# A Minibinder for a MerR-Type Domain, Step by Step

The target is an HTH merR-type domain-containing protein, and the chain used here may be only one domain of it. MerR-family proteins are typically transcription regulators that bind DNA.

Target sequence: MTIQQVSRLSGLSEPTLRYYEKIGLIPAVDRDRDSGHRRYHPGVVDTIRSLGCLRSTGTSVQDMRAYLGHLDEGAQGAAPLRDLFRRNAERLEREMALMEVRLRYLRLKADMWDARERGDADAERRAIEEVTDVMDAL

The binder is a 91-residue minibinder.

Starting binder sequence: SSMSLEEYREELAEILREHNVKLSEELVKDIKKFAKVVRKDFNLSDSEVIDLIIDLFVDYADENGIEIDDEFSDFMMSLLEEIEEELEEDD

Predicted structure:
Amino acid sequence: MTIQQVSRLSGLSEPTLRYYEKIGLIPAVDRDRDSGHRRYHPGVVDTIRSLGCLRSTGTSVQDMRAYLGHLDEGAQGAAPLRDLFRRNAERLEREMALMEVRLRYLRLKADMWDARERGDADAERRAIEEVTDVMDAL
Amino acid sequence: SSMSLEEYREELAEILREHNVKLSEELVKDIKKFAKVVRKDFNLSDSEVIDLIIDLFVDYADENGIEIDDEFSDFMMSLLEEIEEELEEDD
């Protein structure tokens, strides 16, 4: 596969793929003898797809290295891998909770301005009160 | 060109030293300028310029004891995106 095909498949940009190769997350990739372009073998592509998924969840480079290391441990890596994914799921859950508060703030502000535009003072007042409560949680 | 590749390598190292390898608008601007000059002087493809910048930054980090951690990697990925966009627009 070409770097362009791997980039589309993994969701990792071409510069990111090159960077990951340089820092050792991706093993040294074979080059086409005639063009010198990178050529990715199926086994490497599977690894890169997994790294793409991990990055999409906000998983750190350190945890990506740990993931790859534990894969090499066979059955003994199963518990560390389970714990790695649980830890990252908990982190992502906390991030989602914050994003939900941010979304509610924006929706309440929109409701406040909509009420003002249509002259509904009671609805505007209620929205202002809810905005104030949400701001304390930001 | 008026400079060799080694002279450009030394120029990049000085840029990185001046900015303490911290992402800023000024650093990004300096690296964008560097990238365009090197591409022109050596008739490089955009991908070859990106590979060169990656090699130089990582080598600089290794030589100066800068850990290649999440902060450095986030910095690199943000910078490379900016450089790629700049090179594409300049085409």

Every structure and every outcome below is computed by a structure prediction model; none has been checked at the bench.

In the starting model, the binder lays its helices 3 and 4 against the target. On helix 3, I50 rests on target P15, D51 forms salt bridges with target R18 and R38, and D55 and D59 both pair with target K22. I54 and V58 fill in around target Y19 and K22. On helix 4, F72, S73 and M76 gather at target Y19, M77 reaches target Y20 and R55, and L80 and E84 lie against target P15. This face of the target is rich in positive charge, with an aromatic patch in its midst.

Each step applies its substitutions to the parent, the best design so far. A variant predicted to be better becomes the new parent; otherwise its substitutions are dropped.

Step 1. The variant is D55Q/D70S/F72T. In the parent, D55 forms a salt bridge with target K22, D70 touches target S60 and its side chain hydrogen-bonds to the backbone of target V61, and F72 packs against target Y19. Under D55Q/D70S/F72T, predicted affinity for the target goes down, and by a wide margin. The model finds no reliable placement, so new contacts cannot be read. One likely factor is that neutral Q55 cannot pair with the charge on K22. The parent stays.

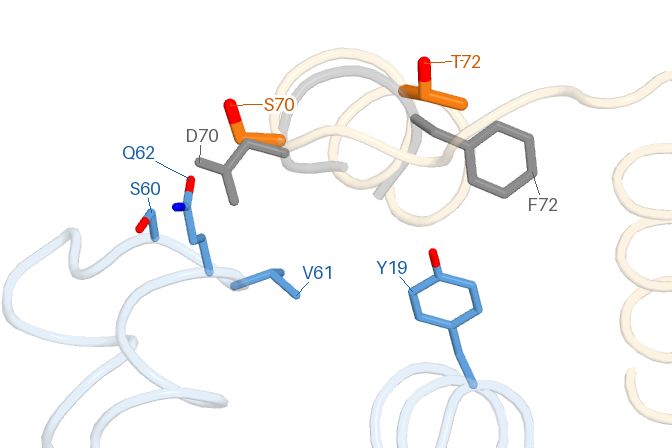
Close-up of D70S and F72T, the variant laid onto the earlier design's pose, with old side chains gray, new ones orange and target residues Y19, S60, V61 and Q62 blue. These views use one predicted model apiece and draw its polar contacts as dashes; the discussion ignores those that don't recur across predictions.

Step 2. Next comes I50V/D59E/I68V/F72Y. I50 touches target P15, D59 pairs with target K22, I68 sits on target I23, and F72 packs against target Y19. Binding-wise, the I50V/D59E/I68V/F72Y variant is predicted to be severely impaired. Again the binder has no dependable position on the target. All four substitutions are conservative, and the parent's contacts do not explain so large a drop. The parent stays.

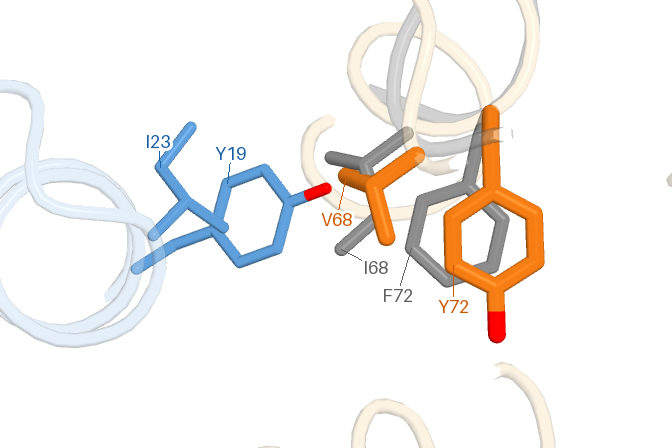
Close-up of I68V and F72Y, with target residues Y19 and I23.

Step 3. The variant is S47E/D51Y/D59E/M77H. S47 only grazes target R18, D51 holds R18 and R38 by salt bridges, D59 pairs with K22, and M77 packs on Y20 and R55. The model suggests that S47E/D51Y/D59E/M77H leaves affinity for the target about where it was. The binder, however, sits differently. Y51 now lies against target R55, T59, V61 and M64, and its side chain hydrogen-bonds to the backbone of T59 and V61. E47 rests on S60, E59 makes only slight contact with S13 and P15, and H77 has no lasting contact. The new tyrosine contacts may offset the lost salt bridges. The parent stays.

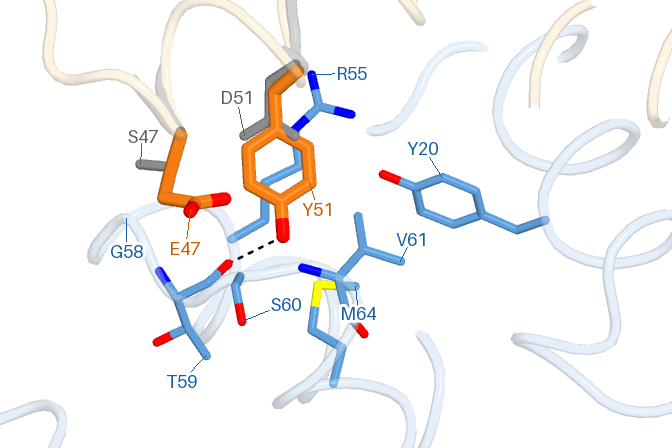
Close-up of D51Y and S47E, the old binder laid onto the new pose, with target residues Y20, R55, G58, T59, S60, V61 and M64.

Step 4. Here the substitutions are D70E/M76V/E81D. D70 touches target S60 and bonds to the backbone of V61, M76 packs on target Y19, and E81 has no steady contact. Status of D70E/M76V/E81D: predicted affinity improved over the parent. E70 keeps both of D70's contacts, V76 still covers Y19, and D81 gains a hydrogen bond to target S13. Elsewhere, S47 hydrogen-bonds to R18, D74 forms a salt bridge with R55, and M77 also reaches Y19, while D59 loses K22 and F72 loses its firm packing on Y19. The added polar contacts probably outweigh those losses, though no single substitution can be credited. This variant becomes the parent.

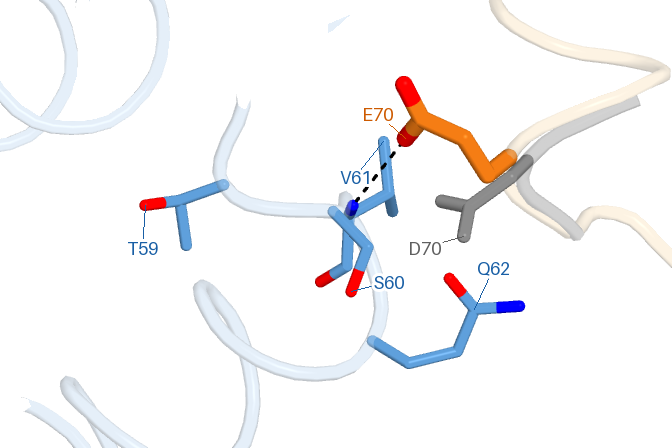
Close-up of D70E, with target residues T59, S60, V61 and Q62.

Step 5. The variant is D51R/F72A/L80F. D51 forms salt bridges with target R18 and R38, F72 now makes only marginal contact with Y19, and L80 packs on P15. In the D51R/F72A/L80F variant, the bond with the target is predicted to be far weaker than in the parent. No usable interface emerges. R51 would place a positive charge beside two target arginines, and repulsion is a plausible contributor. The parent stays.

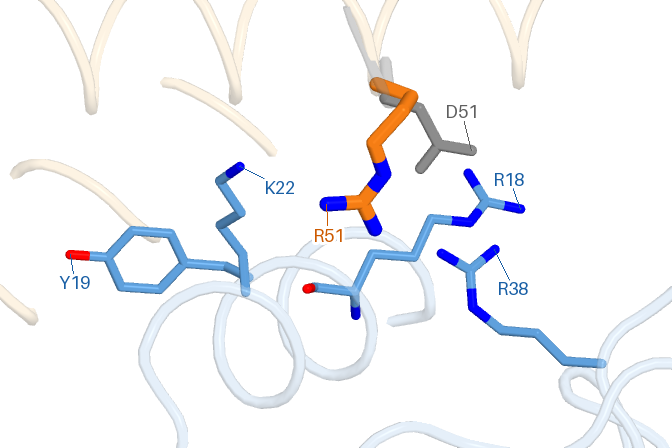
Close-up of D51R, the variant laid onto the earlier design's pose, with target residues R18, Y19, K22 and R38.

Step 6. The substitutions are S47Q/D55E/S73A. S47 hydrogen-bonds to target R18, D55 pairs with K22, and S73 both hydrogen-bonds to and packs on Y19. Under S47Q/D55E/S73A, predicted affinity for the target drops sharply. The complex is too uncertain to show what replaces these contacts. Alanine's side chain cannot hydrogen-bond to Y19, which may be part of the cause. The parent stays.

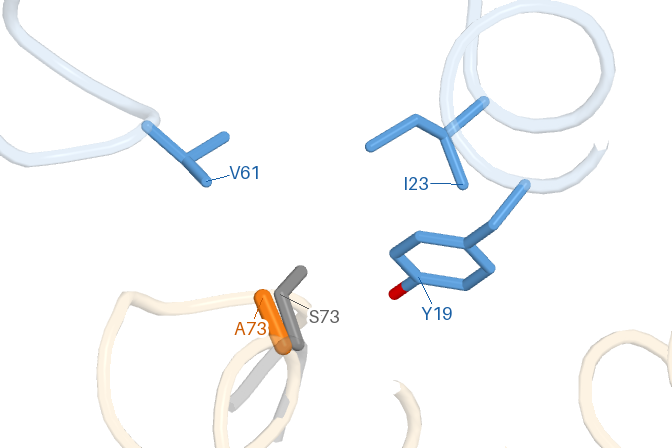
Close-up of S73A, the variant laid onto the earlier design's pose, with target residues Y19, I23 and V61.

Step 7. The variant is L12F/E25K/L27V/M77I. The first three positions have no steady contact with the target; M77 packs on target T16, Y19, Y20 and R55. Binding-wise, the L12F/E25K/L27V/M77I variant is predicted to be essentially unchanged. I77 keeps T16, Y19 and R55 but loses Y20, and the other three still touch nothing. Isoleucine is also hydrophobic, which probably explains the tolerance. The parent stays.

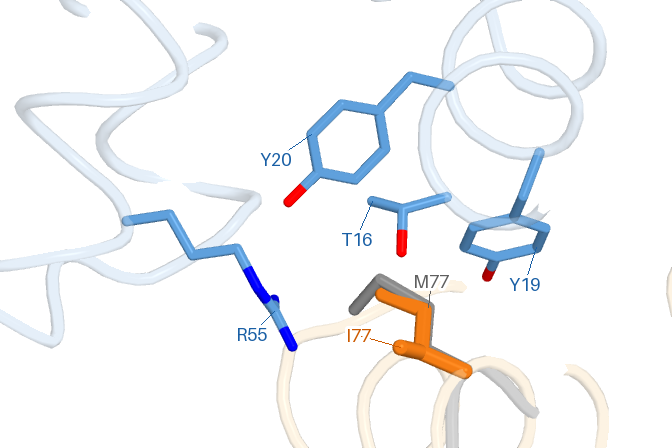
Close-up of M77I, with target residues T16, Y19, Y20 and R55.

Step 8. Now the parent receives I50V/E70S/M77K/D81E. I50 lightly touches target P15 and R18, E70 contacts S60 and the backbone of V61, M77 covers T16, Y19, Y20 and R55, and D81 hydrogen-bonds to S13. The model suggests that I50V/E70S/M77K/D81E leaves affinity for the target much lower than before. The predicted placement cannot be trusted. K77 would bring a positive charge close to target R55, a likely handicap. The parent stays.

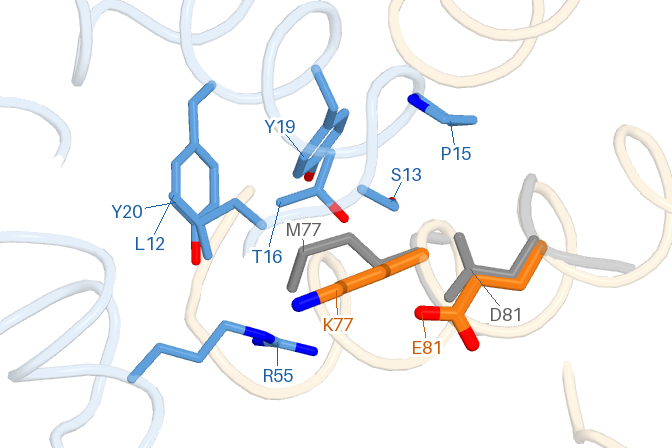
Close-up of M77K and D81E, the variant laid onto the earlier design's pose, with target residues L12, S13, P15, T16, Y19, Y20 and R55.

Step 9. The variant is S2N/I68E/S73H. S2 touches nothing, I68 packs on target I23, and S73 hydrogen-bonds to and packs on Y19. Status of S2N/I68E/S73H: predicted affinity greatly improved over the parent. E68 forms a salt bridge with target R65. H73 keeps the hydrogen bond to Y19 and adds contact with V61. Nearby, E70 now packs on V61 and bonds to the backbone of Q62 as well, and L80 reaches Y19. The opposite charges of E68 and R65 offer a likely reason, although H73 arrives at the same time. This variant becomes the parent.

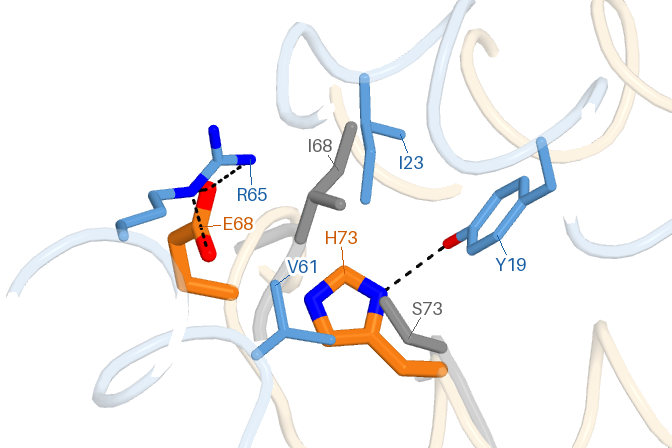
Close-up of S73H and I68E, with target residues Y19, I23, V61 and R65.

Step 10. The substitutions are I54F/F72W/H73L/M77D. I54 packs on target R18, Y19 and K22, F72 grazes Y19, H73 hydrogen-bonds to Y19 and touches V61, and M77 covers T16, Y19, Y20 and R55. In the I54F/F72W/H73L/M77D variant, the bond with the target is predicted to be much weaker than in the parent. No well-defined contacts remain to inspect. L73 cannot supply the side-chain hydrogen bond to Y19, which may contribute. The parent stays.

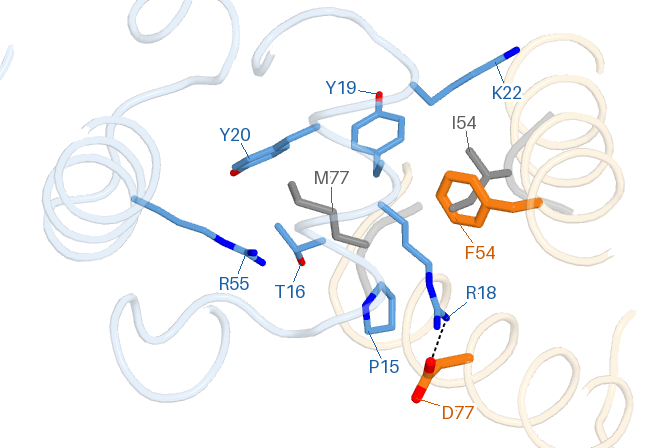
Close-up of I54F and M77D, with target residues P15, T16, R18, Y19, Y20, K22 and R55.

Step 11. The variant is S47Y/F72E/D81E. S47 hydrogen-bonds to target R18 through both its backbone and its side chain, F72 brushes Y19, and D81 hydrogen-bonds to S13. Under S47Y/F72E/D81E, predicted affinity for the target goes down by a large amount. The model cannot place the binder with any certainty. Tyrosine is far bulkier than serine and may crowd R18. The parent stays.

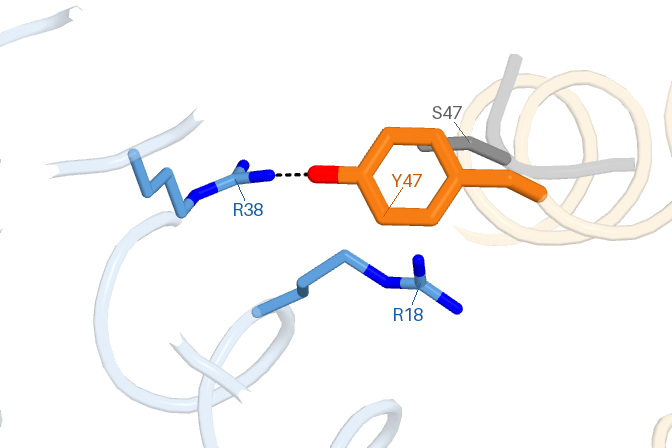
Close-up of S47Y, with target residues R18 and R38.

Step 12. The variant is E68I/H73S/D81E/E84Q. E68 pairs with target R65, H73 contacts Y19 and V61, D81 hydrogen-bonds to S13, and E84 packs on P15 with its negative charge near that of target E14. Binding-wise, the E68I/H73S/D81E/E84Q variant is predicted to be impaired. I68 returns to I23, S73 keeps Y19 but not V61, E81 still bonds to S13, and Q84 still rests on P15. S47 loses its backbone bond to R18, and E70 loses its packing on V61 and its bond to Q62. Loss of the E68 salt bridge is a reasonable partial explanation. The parent stays.

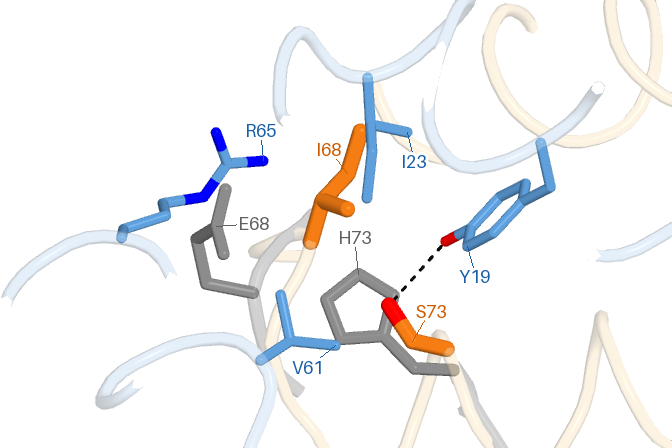
Close-up of H73S and E68I, with target residues Y19, I23, V61 and R65.

Step 13. The substitutions are S47A/D51E/E70L. S47 bonds to target R18, D51 forms salt bridges with R18 and R38, and E70 packs on S60 and V61 while its side chain hydrogen-bonds to the backbone of V61 and Q62. The model suggests that S47A/D51E/E70L leaves affinity for the target far lower than before. Its new contacts are indeterminate. L70 has no polar group with which to keep those hydrogen bonds, a probable weakness. The parent stays.

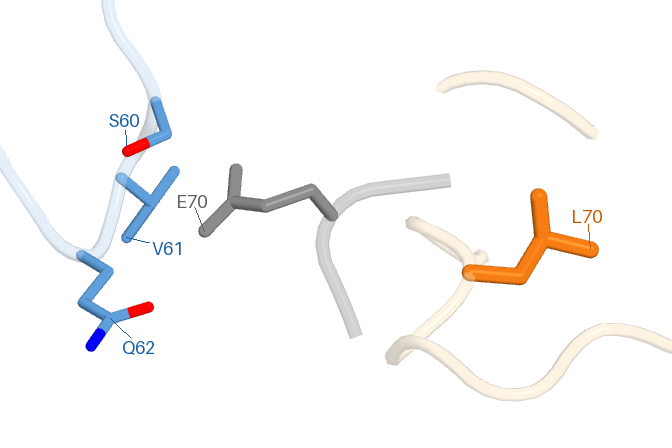
Close-up of E70L, the variant laid onto the earlier design's pose, with target residues S60, V61 and Q62.

Step 14. The variant is I50V/I54E/D55S/E68D. I50 lightly touches target P15 and R18, I54 packs on R18, Y19 and K22, D55 pairs with K22, and E68 pairs with R65. Status of I50V/I54E/D55S/E68D: predicted affinity heavily diminished versus the parent. The modelled complex is unreliable. S55 has no charge to offer K22, which may account for some of the loss. The parent stays.

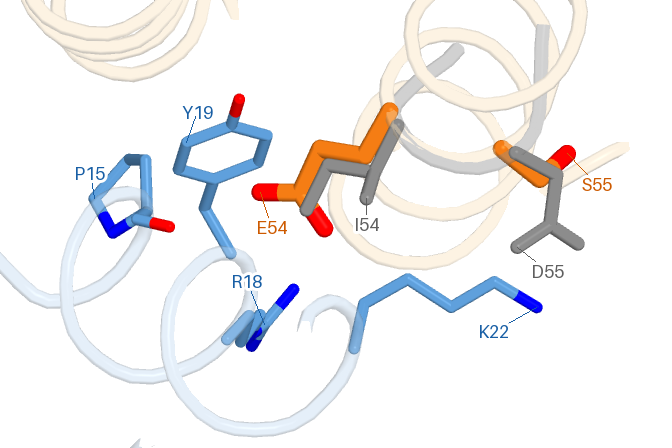
Close-up of I54E and D55S, the variant laid onto the earlier design's pose, with target residues P15, R18, Y19 and K22.

Step 15. The variant is V58A/E68D/E70Y/L80I. V58 skims target Y19, K22 and I23, E68 pairs with R65, E70 holds S60, V61 and the backbone of Q62, and L80 packs on P15 and Y19. In the V58A/E68D/E70Y/L80I variant, the bond with the target is predicted to be far weaker than in the parent. The new arrangement is unresolved. A large ring in place of E70 may fit poorly where a smaller acid made the contacts. The parent stays.

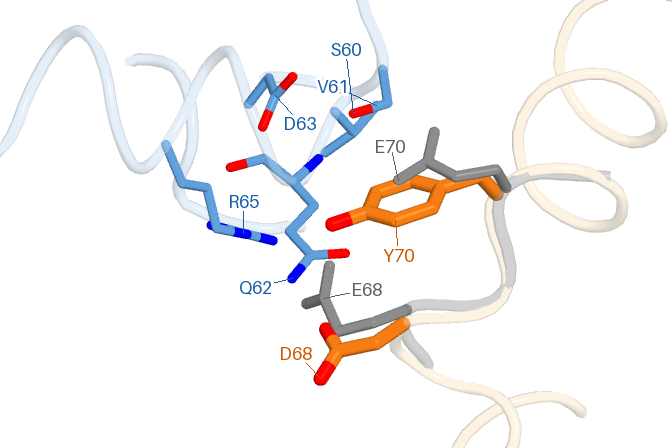
Close-up of E70Y and E68D, the variant laid onto the earlier design's pose, with target residues S60, V61, Q62, D63 and R65.

Step 16. The substitutions are S47G/V49T/I66L/M77I. S47 bonds to target R18 through backbone and side chain, V49 and I66 touch nothing, and M77 covers T16, Y19, Y20 and R55. Under S47G/V49T/I66L/M77I, predicted affinity for the target goes up. G47 keeps the backbone bond to R18, I77 keeps Y19, Y20 and R55 but not T16, and I50 now packs on R18. T49 and L66 still make no contact. These small shifts do not clearly explain the gain. This variant becomes the parent.

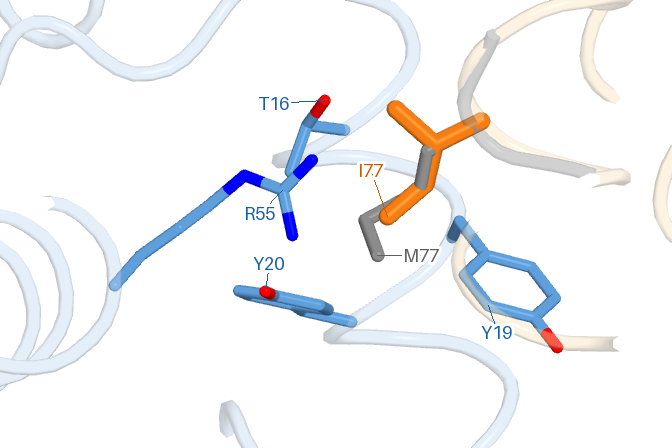
Close-up of M77I, with target residues T16, Y19, Y20 and R55.

The variant from step 16 is the overall best, predicted to bind far better than the starting design.

Final binder sequence: SNMSLEEYREELAEILREHNVKLSEELVKDIKKFAKVVRKDFNLSDGETIDLIIDLFVDYADENGLEEDEEFHDFVISLLDEIEEELEEDD

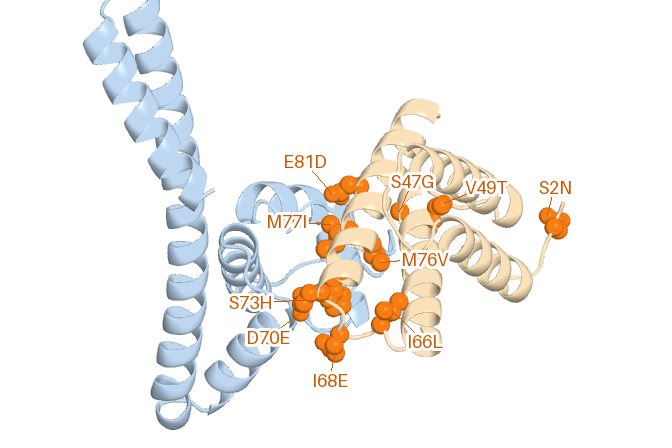
The whole final complex, target pale blue and binder pale orange, with the side chains that differ from the start shown as orange spheres.

What does this target want from a binder? The predictions favor acids facing its positive charges: D51 toward R18, R31 and R38, D55 toward K22, E68 toward R65, and D74 toward R55. Swapping aspartate for glutamate at 51 or 55 appears only in failing combinations, so charge alone may not suffice. Position 70 favors an acid that can hydrogen-bond to the backbone of V61 and Q62; serine, leucine and tyrosine there all accompany large losses. Position 73 favors a side chain that hydrogen-bonds to Y19, with histidine or serine keeping that bond.

Around Y19, the model favors modest hydrophobic residues: I54, V76, L80, and either methionine or isoleucine at 77. Position 47 has room for glycine, whose backbone still bonds to R18. The designs to avoid put positive charge at 51 or 77, or lose the polar groups at 70 and 73. Changes at F72 also appear only in failing combinations, despite its slight contact in later parents. Because substitutions were always made in groups, these remain leanings, best tested one position at a time.